# Fitting a nanobody to the PRC barrel of RimM

The target is the PRC barrel domain of RimM from Shewanella putrefaciens, a factor that helps the small ribosomal subunit mature. The site is a stretch of beta strands and their surrounding loops, and the binder is a 123-residue nanobody.

Target sequence: EDEFYWRDLIGCEVVNTTGYNMGIVDQIVETGSNDVLLVKANAKDSFGKVERMIPFVPEQFIKTVDVQGKQILVDWDPDF

Starting nanobody: EVQLVESGGGVVQPGGSLRLSCAASGFTFRLSILYWYRQAAGIERELIASISITGTTKYVDSVKGRFTISRDNSENTMYLQMNSLRAEDTGLYYCASEELVFRGGIPVLAHYWGQGTLVTVSS

Every structure and binding outcome here is computed, not measured. Residues are numbered sequentially along each chain, without an antibody numbering scheme.

At the start, the nanobody's CDR1 loop meets target V29 and E30. CDR2 hydrogen-bonds to target E51 and K40, while CDR3 covers a largely hydrophobic patch that includes target M53, P55, F61, W76 and F80. Each trial edits the best design so far, called the incumbent, and is compared with it.

## The margins of CDR2 and CDR3

Trial 1. Is G55->D bad news for binding?

Result: No, the prediction is neutral. Neither glycine nor aspartate at this CDR2 position keeps in contact with the target, so the added charge probably faces water. The starting design remains the incumbent.

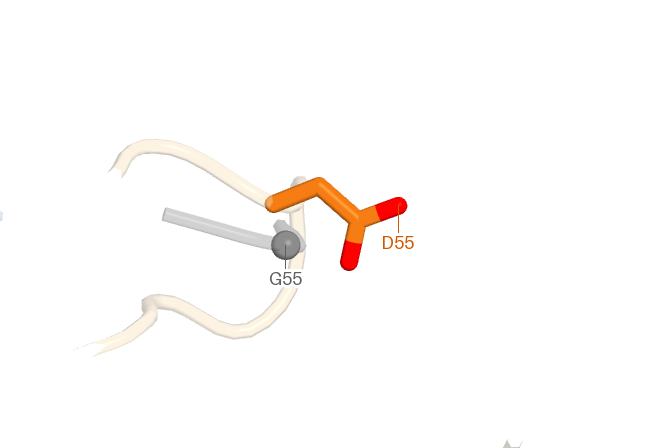
G55->D, with no target residue near enough to draw; close-ups show the old side chain in gray, the new in orange and target residues in blue. Only one of the repeated predictions is pictured each time, with dashes for its possible hydrogen bonds; the description keeps to bonds found in a majority of the models.

Trial 2. If A110->E were made, would binding suffer?

Result: No, it is predicted to hold steady. This CDR3 position has no lasting contact with the target before or after, which suggests that glutamate finds no partner. The edit is not kept.

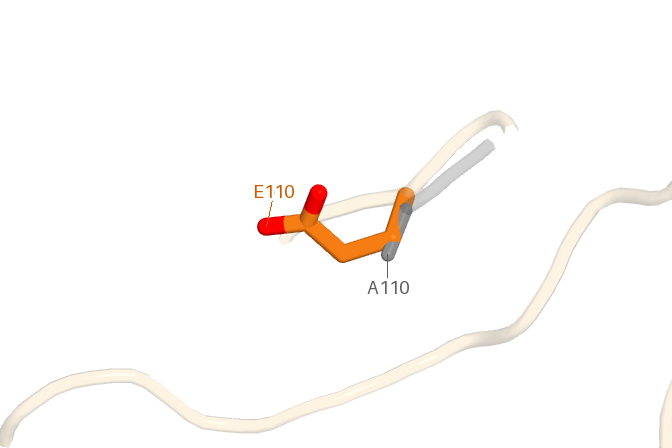
A110->E, with no target residue close enough to appear.

## CDR3 and the aromatic patch

Trial 3. Does P107->W affect how the nanobody binds?

Result: It seems to: predicted binding improves greatly. Proline rests against target F61 and W76. Tryptophan gives up W76, keeps F61 and reaches target S33, N34 and P55, so its broad ring plausibly buries more surface in this design. Other contacts shift too, with binder I33 settling against target E51 and M53. This variant becomes the incumbent.

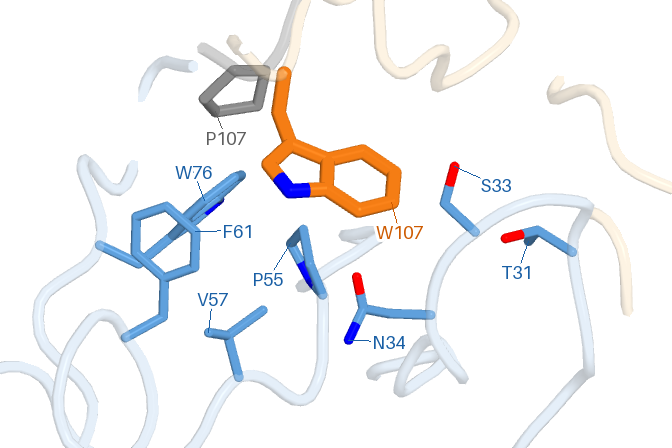
P107->W among target T31, S33, N34, P55, V57, F61 and W76.

## CDR1 and CDR2 along the E51 strand

Trial 4. Would ordering I33->M give a better binder than the incumbent?

Result: No, a far worse one is predicted. In CDR1, isoleucine leans on target E51 and M53; with methionine, the nanobody can no longer be placed reliably. A longer, more flexible chain may fit poorly where a compact, branched one sits. I33 stays.

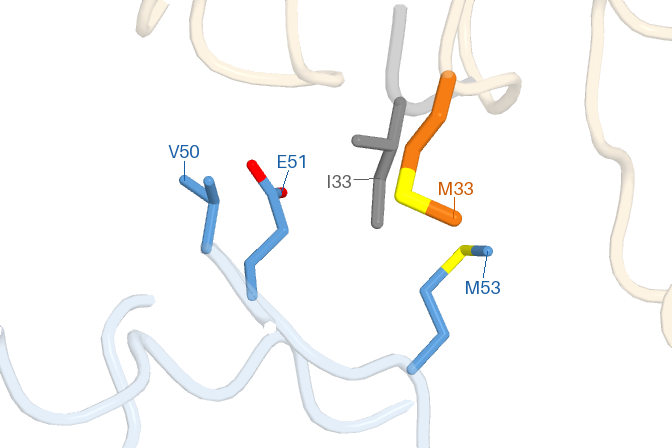
I33->M beside target V50, E51 and M53.

Trial 5. Is the K58->E variant going to bind worse?

Result: Yes, much worse, by prediction. This CDR2 lysine lies against target V50 and donates a hydrogen bond to the backbone of target K49. Glutamate cannot donate that bond and may be repelled by acidic target residues such as D45, though the variant's placement is too uncertain to confirm either explanation. K58 stays.

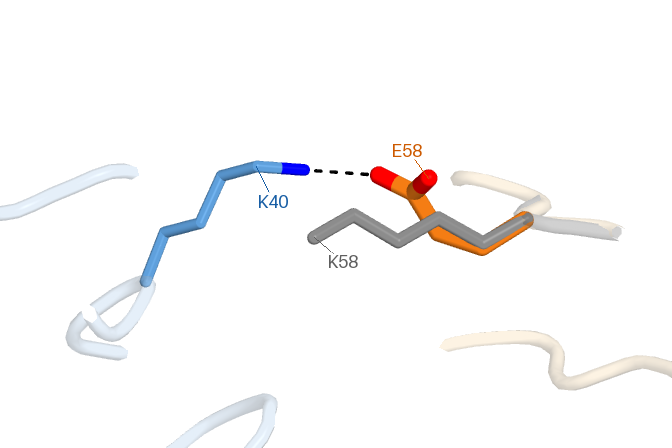
K58->E with target K40, the old binder laid onto the new pose.

Trial 6. Is S52->G bad news for binding?

Result: No, good news: predicted binding rises. The CDR2 serine sits against target V50 and E51, which glycine only grazes. Nearby, binder T54 gains contact with target L38 and E51 but loses a hydrogen bond to target D26. Removing the side chain may let the loop settle more comfortably along the strand. The incumbent now carries G52 and W107.

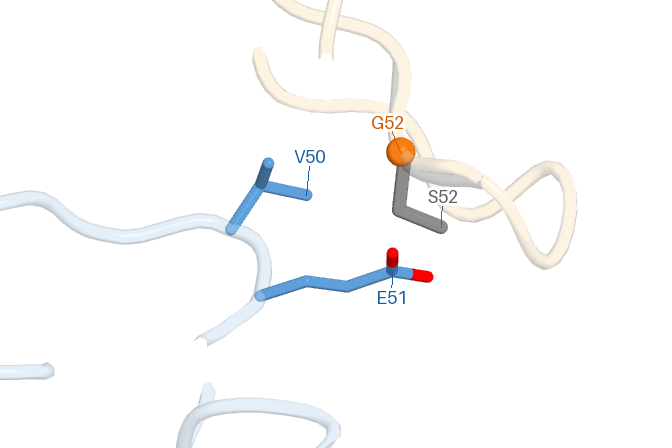
S52->G next to target V50 and E51.

Trial 7. If T54->S were made, would binding suffer?

Result: No, it is expected to stay level. Serine loses threonine's close fit against target D26, L38 and E51, but preserves both the backbone and side-chain hydrogen bonds to E51. The hydroxyl therefore seems more important than the methyl group. The incumbent keeps T54.

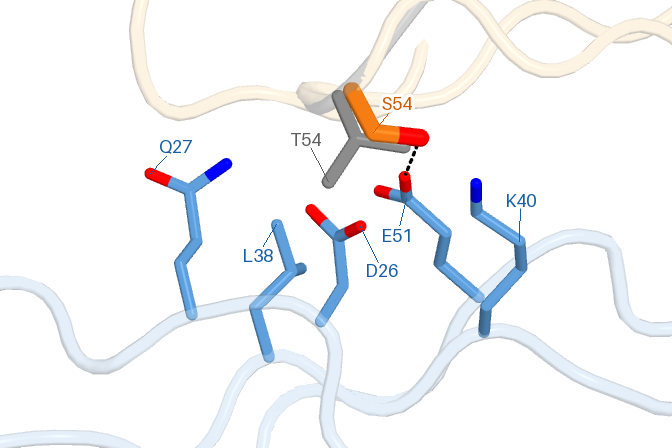
T54->S with target D26, Q27, L38, K40 and E51.

## Across the three loops

Trial 8. Does I53->V + W107->P change how the nanobody binds?

Result: It seems to: modelled binding improves. In CDR2, valine keeps isoleucine's contact with target L38 and its backbone hydrogen bond to target E51, but no longer reaches target M53. In CDR3, the restored proline trades target S33, N34 and P55 for W76 while retaining F61, and binder F102 picks up N34 and P55.

Undoing a helpful edit can thus be part of a further gain, perhaps because a neighbor covers the vacated surface. Neither edit can be credited alone. Both are adopted, leaving the incumbent with G52, V53 and the original P107.

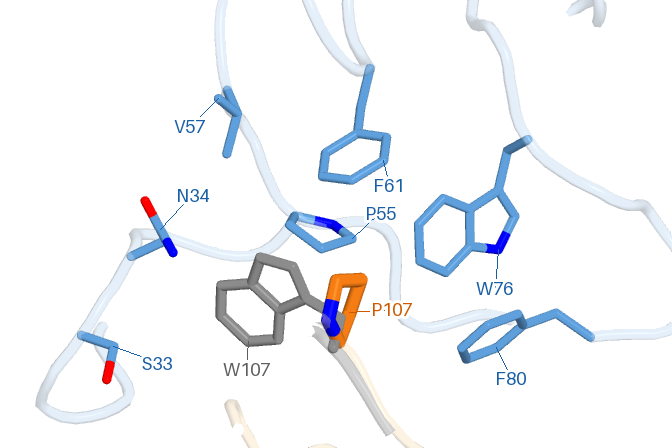
W107->P among target S33, N34, P55, V57, F61, W76 and F80.

Trial 9. Would ordering G55->D on this incumbent give a better binder?

Result: No, an equivalent one is predicted. Even with two nearby CDR2 residues changed, neither glycine nor aspartate engages the target consistently. G55 stays.

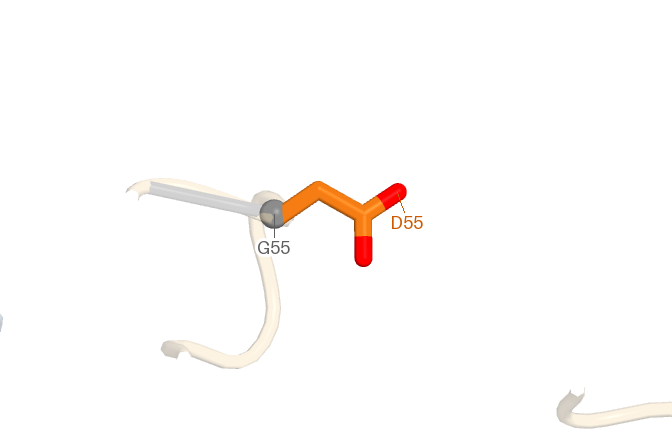
G55->D, with no target residue within drawing distance.

Trial 10. Is L31->I + F102->S going to bind worse?

Result: Yes, the computed loss is large. In CDR1, leucine touches target V29 and T31, whereas isoleucine holds only T31. In CDR3, phenylalanine spans target S33, N34 and P55, and the small, polar serine holds none of them. Both edits remove contact, so either or both could be responsible. Neither is kept.

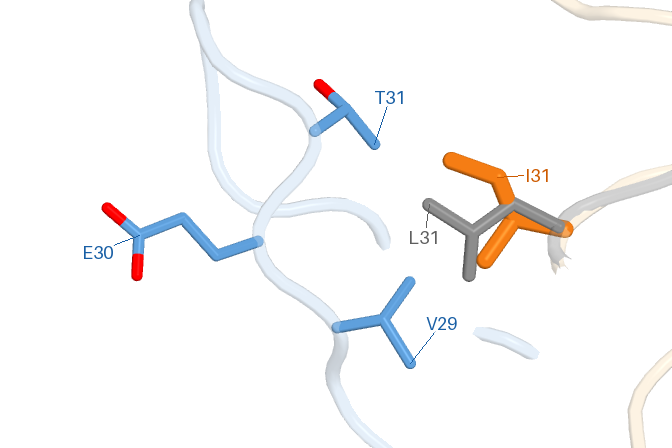
L31->I beside target V29, E30 and T31.

## Around target F80, V50 and F61

Trial 11. Is L109->V bad news for binding?

Result: Yes, predicted binding suffers. Both side chains at this CDR3 position meet target F80, so the contacts alone do not explain the drop. Leucine's longer reach may cover the ring better. L109 stays.

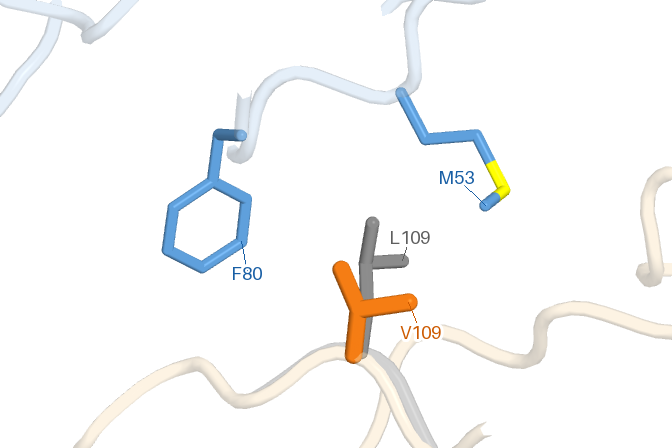
L109->V with target M53 and F80.

Trial 12. If K58->T + V108->Y were made, would binding suffer?

Result: Yes, it is predicted to suffer badly. Threonine keeps lysine's contact with target V50, and tyrosine in CDR3 only brushes target F80, as valine does. Elsewhere, binder S50 loses target V50 and binder T56 loses target K40, while binder P107 gains F80. Losing lysine could be the problem, as trial 5 suggests, but so could the bulky tyrosine. The incumbent stands.

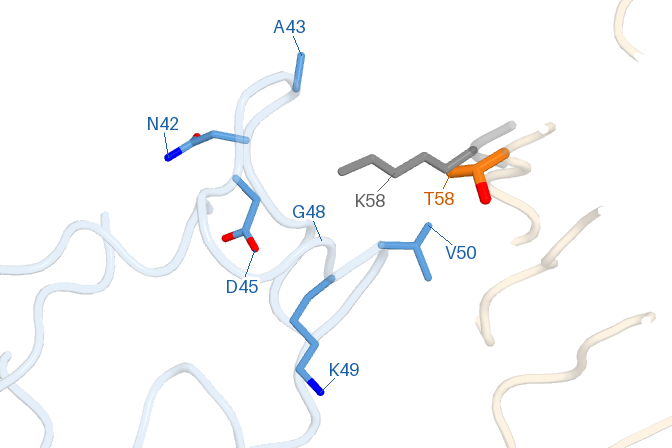
K58->T among target N42, A43, D45, G48, K49 and V50.

Trial 13. Does P107->F affect how the nanobody binds?

Result: It seems to: predicted binding weakens. Phenylalanine keeps target F61, drops W76 and adds N34, P55 and V57, while binder F102 loses N34 and P55. The two binder rings may compete for one surface. Tryptophan also displaces F102 from P55 in trial 3, yet helps there, so the balance probably depends on the particular ring and the rest of the design. P107 stays.

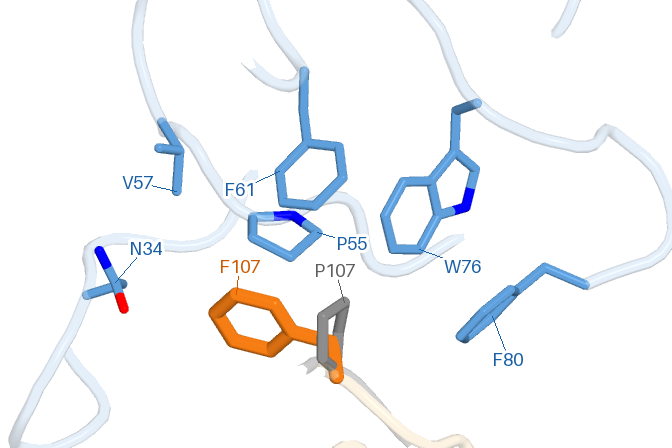
P107->F with target N34, P55, V57, F61, W76 and F80.

## The strand surface from target L38 to E51

Trial 14. Would ordering T57->F give a better binder?

Result: No, the two are predicted to be equivalent. Threonine and phenylalanine at this CDR2 position both just skim target V50, so the ring apparently adds little useful surface. T57 stays.

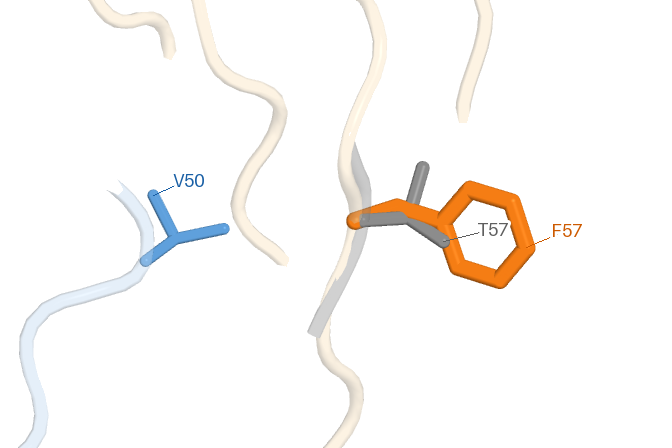
T57->F near target V50.

Trial 15. Is V53->W + T54->R going to bind worse?

Result: Yes, far worse in the prediction. Binder V53 and T54 both touch target L38 and hydrogen-bond to target E51, and T54 also meets target D26 and Q27. After the edits, no dependable binding arrangement emerges. Two large side chains probably crowd this close approach to the strand, though their effects cannot be separated. Both are discarded.

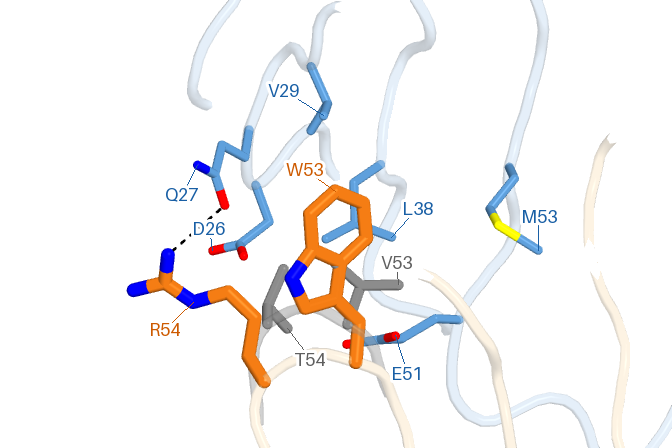
V53->W + T54->R among target D26, Q27, V29, L38, E51 and M53.

Trial 16. Is I33->V + V53->N bad news for binding?

Result: Yes, computed binding falls. The shorter valine at binder position 33 keeps target E51 but loses target M53. Asparagine at binder position 53 preserves the L38 contact and the backbone bond to E51, but sets a polar amide against the target's oily leucine. Either change could outweigh the contacts gained by binder R30 and L31. Neither edit is kept.

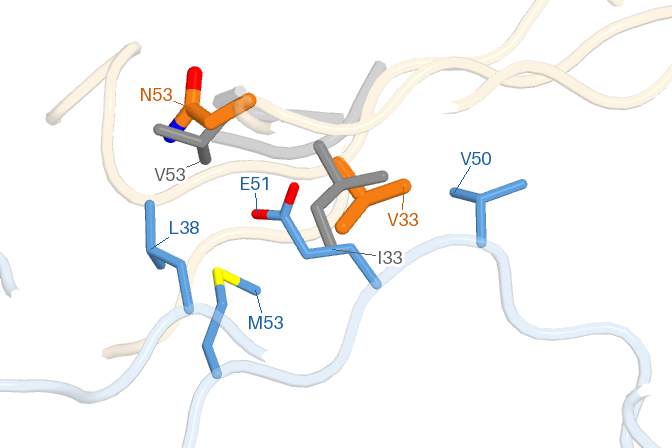
I33->V + V53->N with target L38, V50, E51 and M53.

Trial 17. If T56->W were made, would binding suffer?

Result: No, it is expected to hold steady. This CDR2 threonine touches target K40 and V50. Tryptophan retains only K40, while binder T54 gains a hydrogen bond to target D26. There seems to be room for bulk here but no reward for it, and T56 stays.

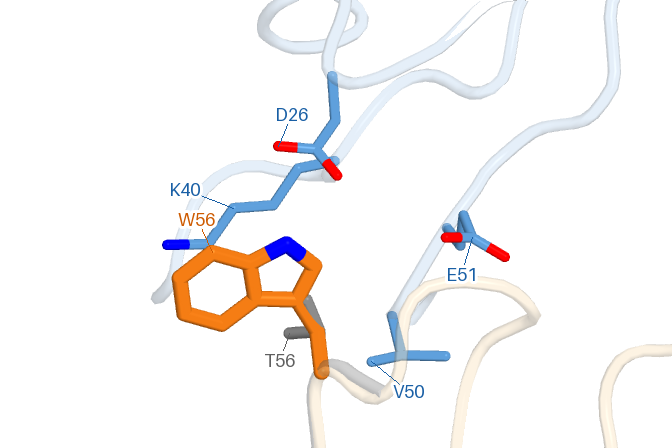
T56->W beside target D26, K40, V50 and E51.

## The whole interface

The best design overall comes from trial 8 and differs from the start by S52->G + I53->V. It is predicted to bind far better than the starting nanobody, and its interface is modelled with confidence.

Final nanobody: EVQLVESGGGVVQPGGSLRLSCAASGFTFRLSILYWYRQAAGIERELIASIGVTGTTKYVDSVKGRFTISRDNSENTMYLQMNSLRAEDTGLYYCASEELVFRGGIPVLAHYWGQGTLVTVSS

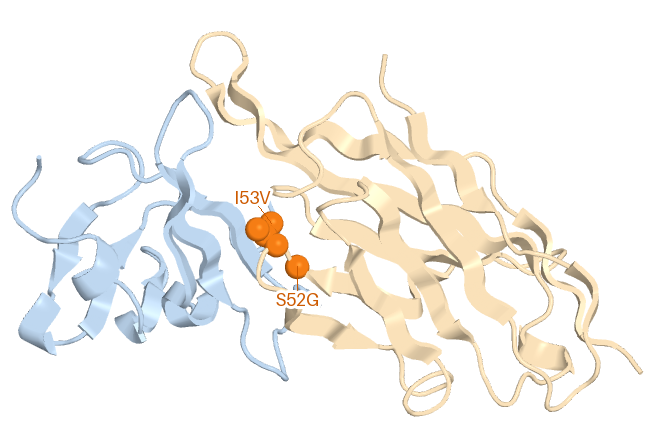
The final complex, with the target in pale blue, the binder in pale orange and the side chains that differ from the start as orange spheres.

## What this target wants

The predictions favor a compact CDR2 that lies close to the target's E51 strand. That means glycine at binder position 52, a small hydrophobic residue at 53 against target L38, and threonine or serine at 54 to hydrogen-bond with E51. On either side, they favor the binder's branched I33 against target M53 and its lysine at 58 beside target V50.

Elsewhere, they favor hydrophobic side chains of matching shape: binder L31 on target V29, binder F102 over target N34 and P55, and binder L109 on target F80, although L31 and F102 are only tested together. Binder L100, never edited, covers target V36, M53 and P55. Binder position 107 appears to depend on context: tryptophan helps the starting design, but the best design uses proline against target F61 and W76.

The changes to avoid, by these predictions, are methionine at binder position 33, glutamate at 58, paired bulky residues at 53 and 54, phenylalanine at 107 and shortening L109 to valine. Added negative charge at 55 or 110 and added rings at 56 or 57 are tolerated, but bring no predicted gain.